# Editing a minibinder against a bacterial DUF4129 domain-containing protein

The surface that our binder covers on this bacterial DUF4129 domain-containing protein has two parts. One is helical, with aromatic and aliphatic side chains set among charged ones. The other is a neighbouring loop that offers histidine, threonine and serine. The binder, an 86-residue minibinder, meets this surface with its first two helices.

Target sequence: MVRHSLTGPPDPGAPDRLTFIYRADVVEHLWRHGVHPTPSTPPERVREFVRELYKYEIRQLRGRMLRNEFPRAQYATRVEDLRRRYAVLSLVPRQFLA

Starting binder sequence: NKEIEDDYQYIKDFEKTFKSILKIKDRELRKSRLEFLHQQLKKFAKALMKRQKKTKDPEEKAAIEAFIDILKRLMKAVYKEYKALQ

Predicted complex (target, then binder):
């Protein structure tokens, strides 16, 4: 039986196994959302996190409309503004990378 | 174990996201992002608990348990910051 090196969780201080180089324009967009990928961060996880954040913000915006916090006629425009702030989601995960 | 290494990296990304959120100057935006992060941490912890119940490998079980403990501590820290803004 072959003994494996998988004897426990990775050491938090272990050197990164670098595989990902992000496009600079994508990184700038991610920073606006508070997202700071490392070279070890898969773009699939980054995109999914940003997508979940977008969905959260849409739900918050809908709630504000239902509570009459702004005129309901403005809802469509506010949704479009929000969508523009998340334009990075028009890219597939591989397109996040240089 | 690739899956465990991926889980560990995701936790590191959560920690970095937390630090980044604390730098947000807009109080209401910072509060909203803390709530969102807490929800995402809870979601991931639940996924790990579910996977832990299904795995038979004792080393994998122990690794997942350690990650859940880290996530619970991180969730407490995030919640503390959120409450400070109430």
């Amino acid at each position: 039986m072959v003994r494996h090196s998988l004897t426990g969780p990775p050491d938090p201080g272990a050197p990164d196994r670098l595989t990902f180089i992000y496009r600079a324009d994508v990184v700038e967009h991610l920073w606006r959302h508070g997202v700071h990928p490392t070279p070890s961060t898969p773009p699939e996880r980054v995109r999914e996190f940003v997508r979940e954040l977008y969905k959260y913000e849409i739900r918050q915006l809908r709630g504000r409309m239902l509570r009459n916090e702004f005129p309901r006629a403005q809802y469509a425009t506010r949704v479009e503004d929000l969508r523009r702030r998340y334009a990075v989601l028009s890219l597939v995960p591989r397109q996040f990378l240089a | 174990n690739k899956e465990i290494e991926d889980d560990y990296q995701y936790i590191k990304d959560f920690e970095k996201t937390f630090k980044s959120i604390l730098k947000i100057k807009d109080r209401e935006l910072r509060k909203s992002r803390l709530e969102f992060l807490h929800q995402q941490l809870k979601k991931f912890a639940k996924a790990l608990m579910k996977r832990q119940k299904k795995t038979k490998d004792p080393e994998e079980k122990a690794a997942i348990e350690a990650f859940i403990d880290i996530l619970k501590r991180l969730m407490k820290a995030v919640y503390k910051e959120y409450k400070a803004l109430q």

In each round a script edits the parent sequence, meaning the best design so far, and the variant is compared with that parent. Every edited residue belongs to the binder. All structures and changes in binding are computational predictions, and none has been checked by measurement.

## 1. Histidine in place of Arg33

Arg33, on helix 2, forms a salt bridge with target Glu57, rests against target Leu53 and hydrogen-bonds to the backbone of target His33. For this binder, histidine here is predicted to hinder binding severely.

The variant yields no reliable model of the complex, so we cannot read its contacts. Histidine is shorter and mostly uncharged, and this sequence may depend on arginine's reach and charge. The edit is dropped.

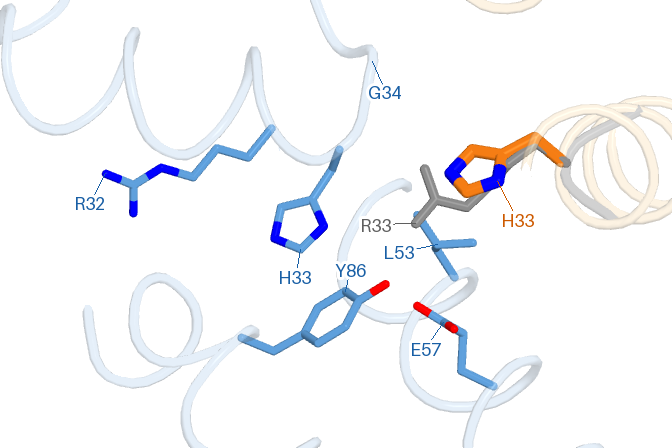
Histidine in place of Arg33, laid onto the parent's pose near target His33, Leu53 and Glu57, with the old side chain gray, the new one orange and target residues blue. Throughout, dashed lines are the polar contacts of just the one model drawn; the text goes by what most predictions agree on, which may be fewer bonds.

## 2. Aspartate in place of Glu35

Glu35, on helix 2, hydrogen-bonds to target Tyr56. With aspartate there, binding is expected to increase relative to the parent sequence.

Asp35 keeps the hydrogen bond and also lies against the tyrosine. Being one carbon shorter, it probably holds the same acidic group in a snugger arrangement. The edit is carried forward.

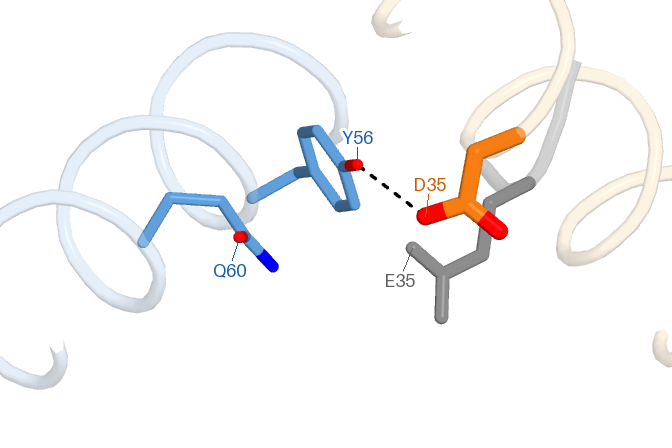
Aspartate in place of Glu35, with target Tyr56 and Gln60.

## 3. Isoleucine in place of Lys16

Lys16, on helix 1, leans on His36 in the target's loop. The isoleucine variant is predicted to bind much more strongly than the parent sequence.

Ile16 touches the same histidine, so the difference may lie in the quality of the contact. A compact, nonpolar side chain can cover a ring without bringing a flexible, charged tail along. This edit joins the parent.

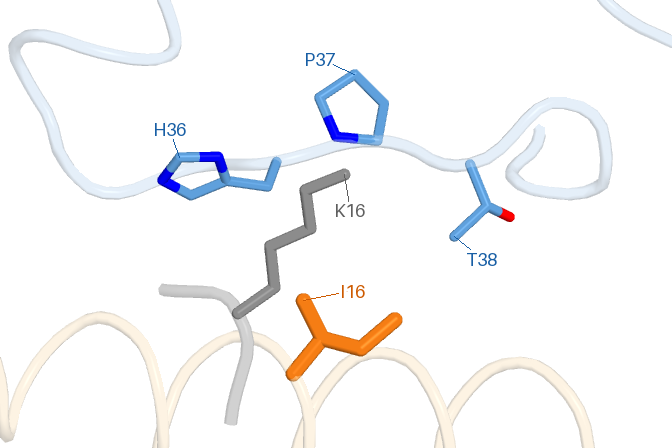
Isoleucine in place of Lys16, with target His36, Pro37 and Thr38.

## 4. Methionine in place of Ser32

Ser32, on helix 2, makes a backbone hydrogen bond to target Tyr56. For this binder, methionine is predicted to be about neutral.

Met32 retains that bond and settles against target Tyr56 and Glu57, while binder Arg33 regains its bond to the backbone of target His33. Added contacts evidently need not bring a predicted gain. Serine stays.

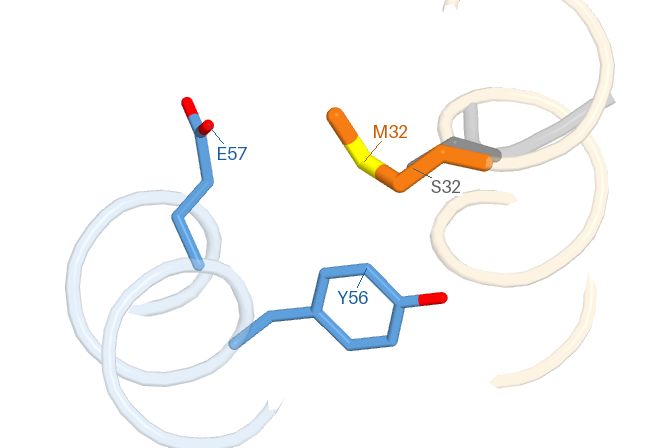
Methionine in place of Ser32, with target Tyr56 and Glu57.

## 5. Valine in place of Phe36

Phe36, on helix 2, nestles among target Phe49, Glu52, Leu53 and Tyr56. With valine there, binding is expected to fall far below that of the parent sequence.

Val36 touches the same residues, but the binder shifts. Its Ser32 and Arg33 find new contacts, while its Gln39 leaves target Tyr56 and its Lys43 loses a salt bridge to target Glu52. Valine probably underfills the space the ring occupied. The edit is discarded.

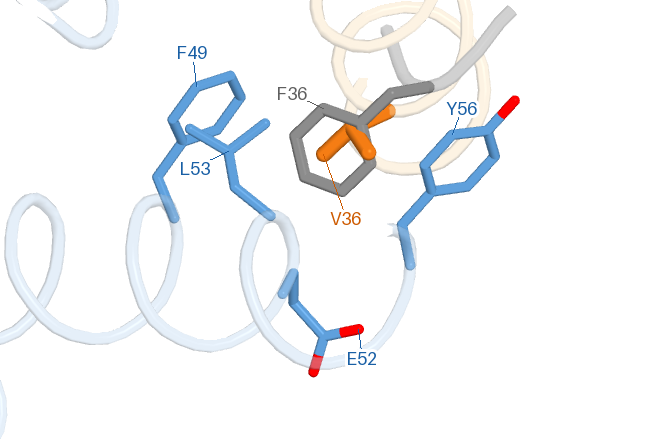
Valine in place of Phe36, with target Phe49, Glu52, Leu53 and Tyr56.

## 6. Tyrosine in place of Phe36

This edit adds a hydroxyl to the ring that sits by target Phe49 and Leu53. The variant is predicted to bind far less strongly than the parent sequence.

No dependable pose emerges. One possibility is that the largely nonpolar site offers the hydroxyl neither room nor a partner. Phenylalanine is retained.

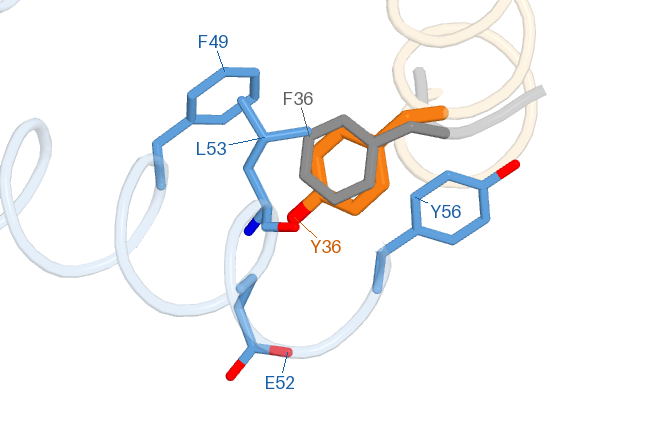
Tyrosine in place of Phe36, with target Phe49, Glu52, Leu53 and Tyr56.

## 7. Leucine in place of Phe36

Here an aliphatic side chain replaces the ring lodged between target Phe49 and Tyr56. For this binder, leucine is predicted to hinder binding greatly.

Again the complex cannot be modelled with confidence. Taken with valine, this suggests that hydrophobicity alone is insufficient and that a flat ring matters. The parent is unchanged.

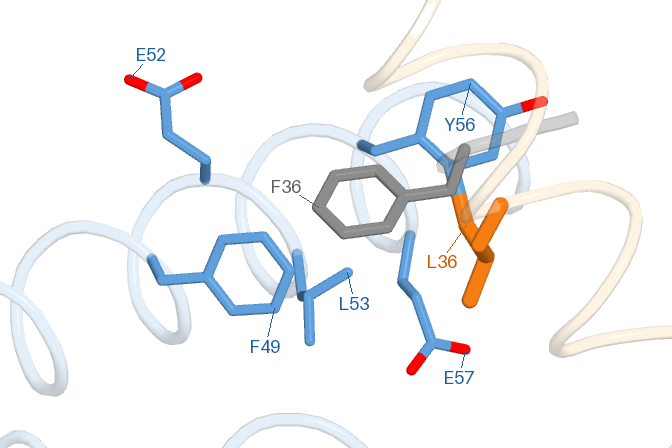
Leucine in place of Phe36, with target Phe49, Glu52, Leu53, Tyr56 and Glu57.

## 8. Glycine in place of Asp13

Asp13, on helix 1, lies against target Thr41 and hydrogen-bonds to it. With glycine there, binding is expected to decrease sharply relative to the parent sequence.

Gly13 makes no lasting contact, and binder Gln9 loses its hydrogen bond to target Thr38, although binder Ser20 and Arg33 gain contacts. The edit probably removes an anchor to the loop, and glycine may loosen the helix too. Aspartate stays.

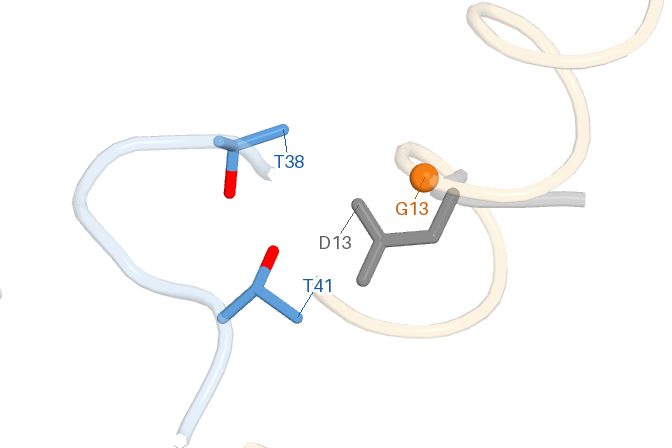
Glycine in place of Asp13, with target Thr38 and Thr41.

## 9. Histidine in place of Asp7, leucine in place of Thr17 and glutamate in place of Asp35

In the current parent, Asp7 only grazes target Arg45, Thr17 brushes target Gly34 and Phe49, and Asp35 both bonds to and rests on target Tyr56. The combined variant is predicted to bind much less strongly than the parent sequence.

His7 has no stable partner, Leu17 lies against target Phe49, and Glu35 keeps only the hydrogen bond. The binder moves, separating its Asp13 from target Thr41 and its Gln9 from target Ser40. Reversing round 2 may contribute, but we cannot apportion the loss among the edits. None is kept.

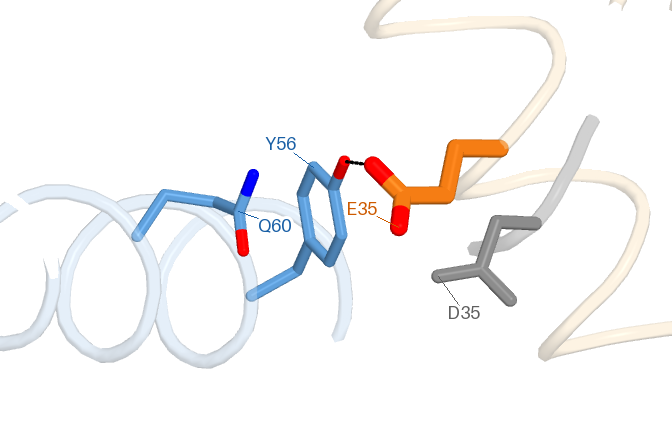
Glutamate in place of Asp35, with target Tyr56 and Gln60.

## 10. Tryptophan in place of Phe36

We return to the ring surrounded by target Phe49, Glu52, Leu53 and Tyr56. For this binder, tryptophan is predicted to hinder binding heavily.

Trp36 loses touch with target Glu52, and the pose changes: binder Tyr10 now reaches target Phe49, while binder Gln40 leaves it. Since smaller and larger replacements both fare badly, the site appears closely matched to phenylalanine, which remains.

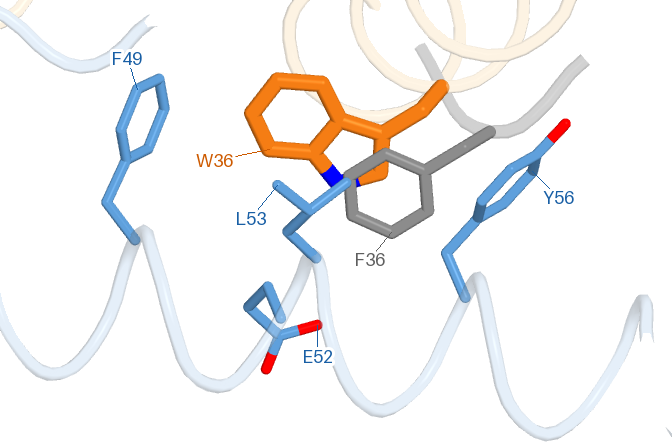
Tryptophan in place of Phe36, with target Phe49, Glu52, Leu53 and Tyr56.

## 11. Tyrosine in place of Gln39

Gln39, on helix 2, lies along target Tyr56. With tyrosine there, binding is expected to drop well below that of the parent sequence, a large loss.

Tyr39 holds no steady contact with the target. A rigid ring may be unable to follow the path of the slimmer glutamine, so an aromatic neighbour does not guarantee stacking. The edit is dropped.

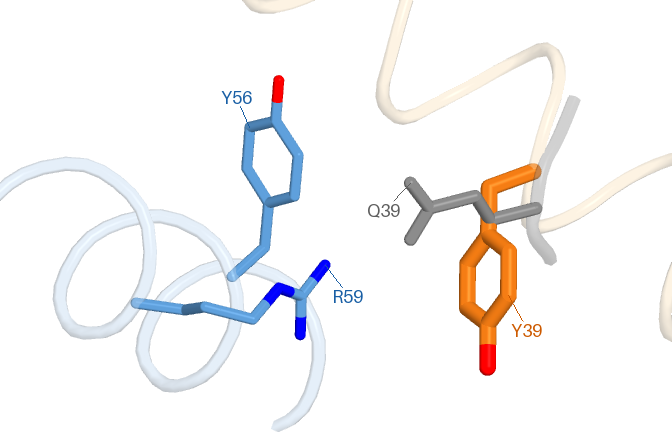
Tyrosine in place of Gln39, with target Tyr56 and Arg59.

## 12. Histidine in place of Ser20

Ser20, on helix 1, hydrogen-bonds to target His36. The histidine variant is predicted to bind about as strongly as the parent sequence.

His20 trades the bond for packing against that residue, and binder Arg33 bonds to the backbone of target His33. The serine's hydrogen bond thus seems replaceable, but the parent is unchanged.

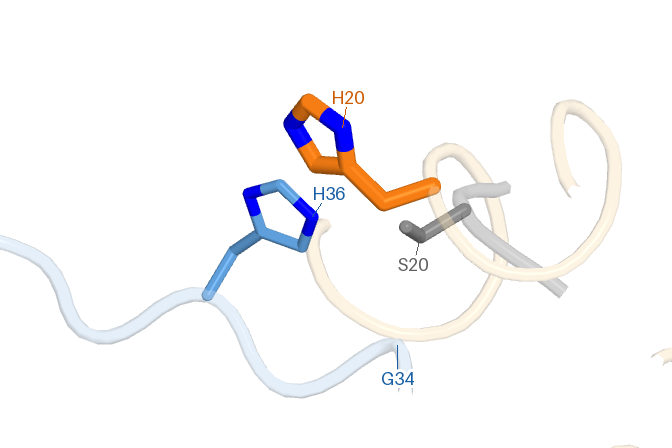
Histidine in place of Ser20, with target Gly34 and His36.

## 13. Lysine in place of Ala45

Ala45, on helix 2, has no sustained contact with the target. For this binder, lysine is predicted to be essentially neutral.

Lys45 finds no partner either, presumably because the position lies outside the interface. Alanine is kept.

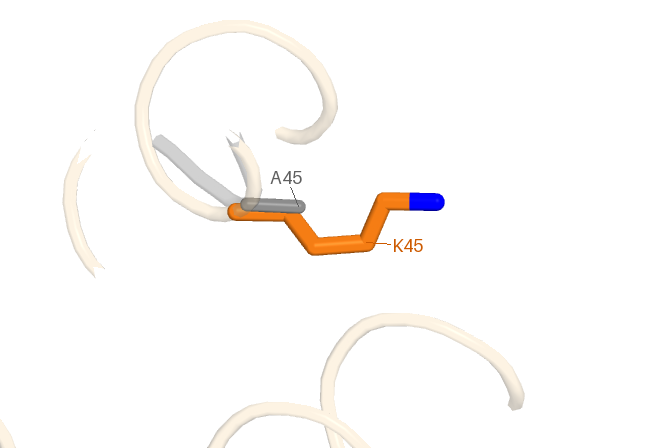
Lysine in place of Ala45, with no target residue close enough to be drawn.

## 14. Glycine in place of Ser20

This edit removes the side chain that hydrogen-bonds to target His36. Binding is expected to increase relative to the parent sequence.

Gly20 only skims target Gly34 and His36, and binder Gln9 loses its bond to target Thr38. These contacts do not explain the gain, though the helix may sit more comfortably beside the loop without a side chain here. The edit is carried forward.

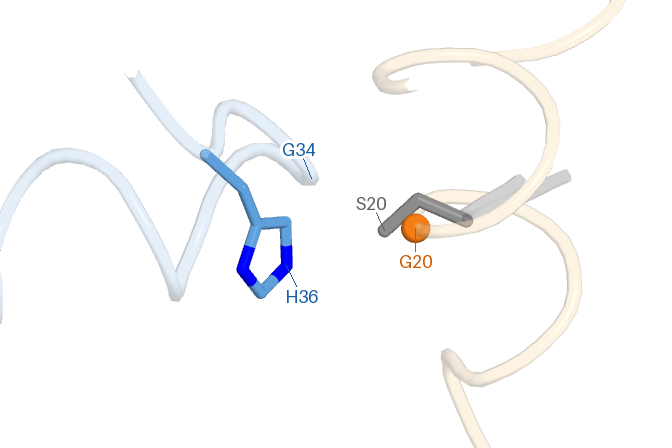
Glycine in place of Ser20, with target Gly34 and His36.

## 15. Glycine in place of Ser32

Ser32 still makes its backbone hydrogen bond to target Tyr56. The glycine variant is predicted to bind less strongly than the parent sequence.

That bond survives, and binder Asp7 and Gln9 even gain links to target Arg45 and Thr38, respectively. The contacts leave the loss unexplained; glycine's flexibility may be a cost in this sequence. Serine stays.

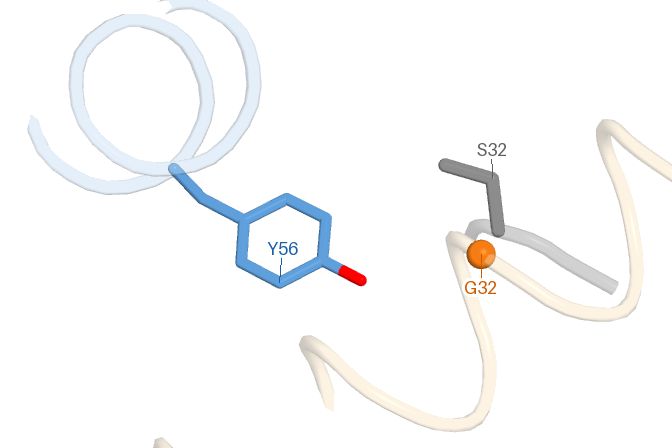
Glycine in place of Ser32, with target Tyr56.

## 16. Histidine in place of Tyr10

Tyr10, on helix 1, rests against target Arg45. For this binder, histidine is predicted to leave binding about level.

His10 preserves the contact, and binder Asp13 gains a salt bridge to the same arginine. Either ring seems able to support the arginine's side chain. The edit is not adopted.

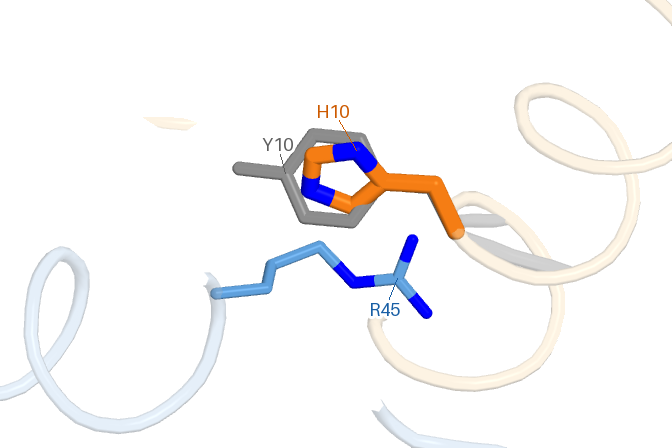
Histidine in place of Tyr10, with target Arg45.

## 17. Serine in place of Asp7

Asp7 began in a salt bridge with target Arg45 but has no steady contact in the current parent. With serine there, binding is expected to decrease.

Ser7 also lacks a partner. Binder Asp6 loses its backbone hydrogen bond to target Arg45, while binder Asp13 bridges to that arginine and binder Arg33 bonds to the backbone of target His33. Negative charge near the arginine may help even without direct contact. Aspartate is retained.

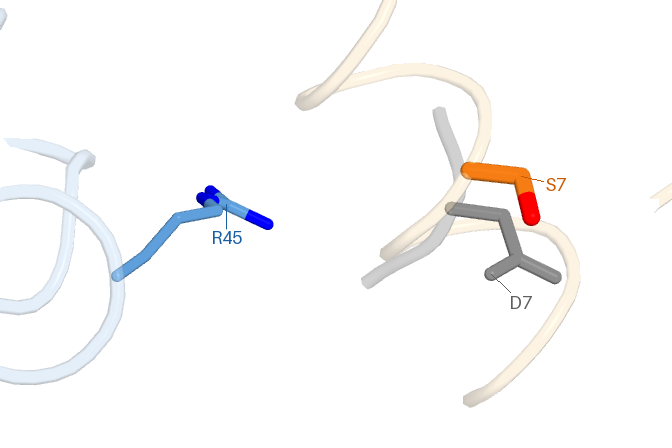
Serine in place of Asp7, with target Arg45.

## 18. Histidine in place of Tyr10, glycine in place of Ser32 and histidine in place of Arg33

Tyr10 rests on target Arg45, Ser32 makes its backbone bond to target Tyr56, and Arg33 touches target Leu53 while pairing with target Glu57. The combined variant is predicted to bind more strongly than the parent sequence.

His10 and Gly32 preserve their predecessors' contacts. Binder His33 gives up the salt bridge and sits against target His33 and Leu53. Binder Asp13 gains a salt bridge to target Arg45, while binder Asp6 and Lys43 lose their links to target Arg45 and Glu52, respectively.

Singly, these edits were predicted to be neutral, harmful and very harmful, in that order, although position 33 was tested in the starting sequence. Their effects appear to depend on context, and no single edit can take the credit. All are kept.

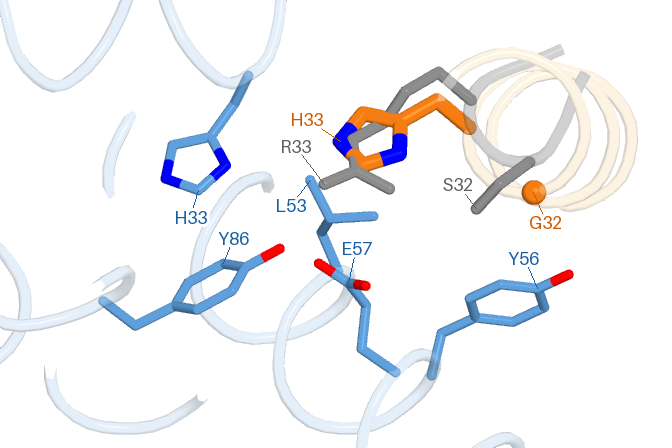
Histidine in place of Arg33 and glycine in place of Ser32, with target His33, Leu53, Tyr56, Glu57 and Tyr86.

## What the target asks of a binder

The round 18 variant is the best design overall. It carries His10, Ile16, Gly20, Gly32, His33 and Asp35, has a confidently modelled interface, and is predicted to bind far better than the starting design.

Final binder sequence: NKEIEDDYQHIKDFEITFKGILKIKDRELRKGHLDFLHQQLKKFAKALMKRQKKTKDPEEKAAIEAFIDILKRLMKAVYKEYKALQ

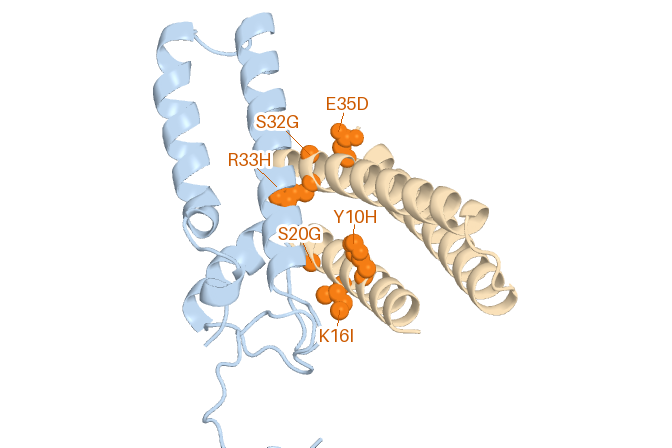
The final complex, with the target pale blue, the binder pale orange and the side chains that differ from the start shown as orange spheres.

On helix 2, the predictions favor phenylalanine at binder position 36, among target Phe49, Glu52, Leu53 and Tyr56. Around that tyrosine they favor a short acid at binder position 35 and glutamine at 39.

On helix 1, they favor aspartate at 13 to engage target Thr41 and Arg45, nonpolar isoleucine at 16 against target His36, and glycine at 20 beside the loop. Near target Arg45, either tested ring serves at binder position 10, and aspartate is preferred to serine at 7.

The predictions argue against valine, leucine, tyrosine or tryptophan at binder position 36, tyrosine at 39 and glycine at 13. Glycine at 32 and histidine at 33 are favored only in combination, alongside histidine at 10, and neither is supported as a lone edit.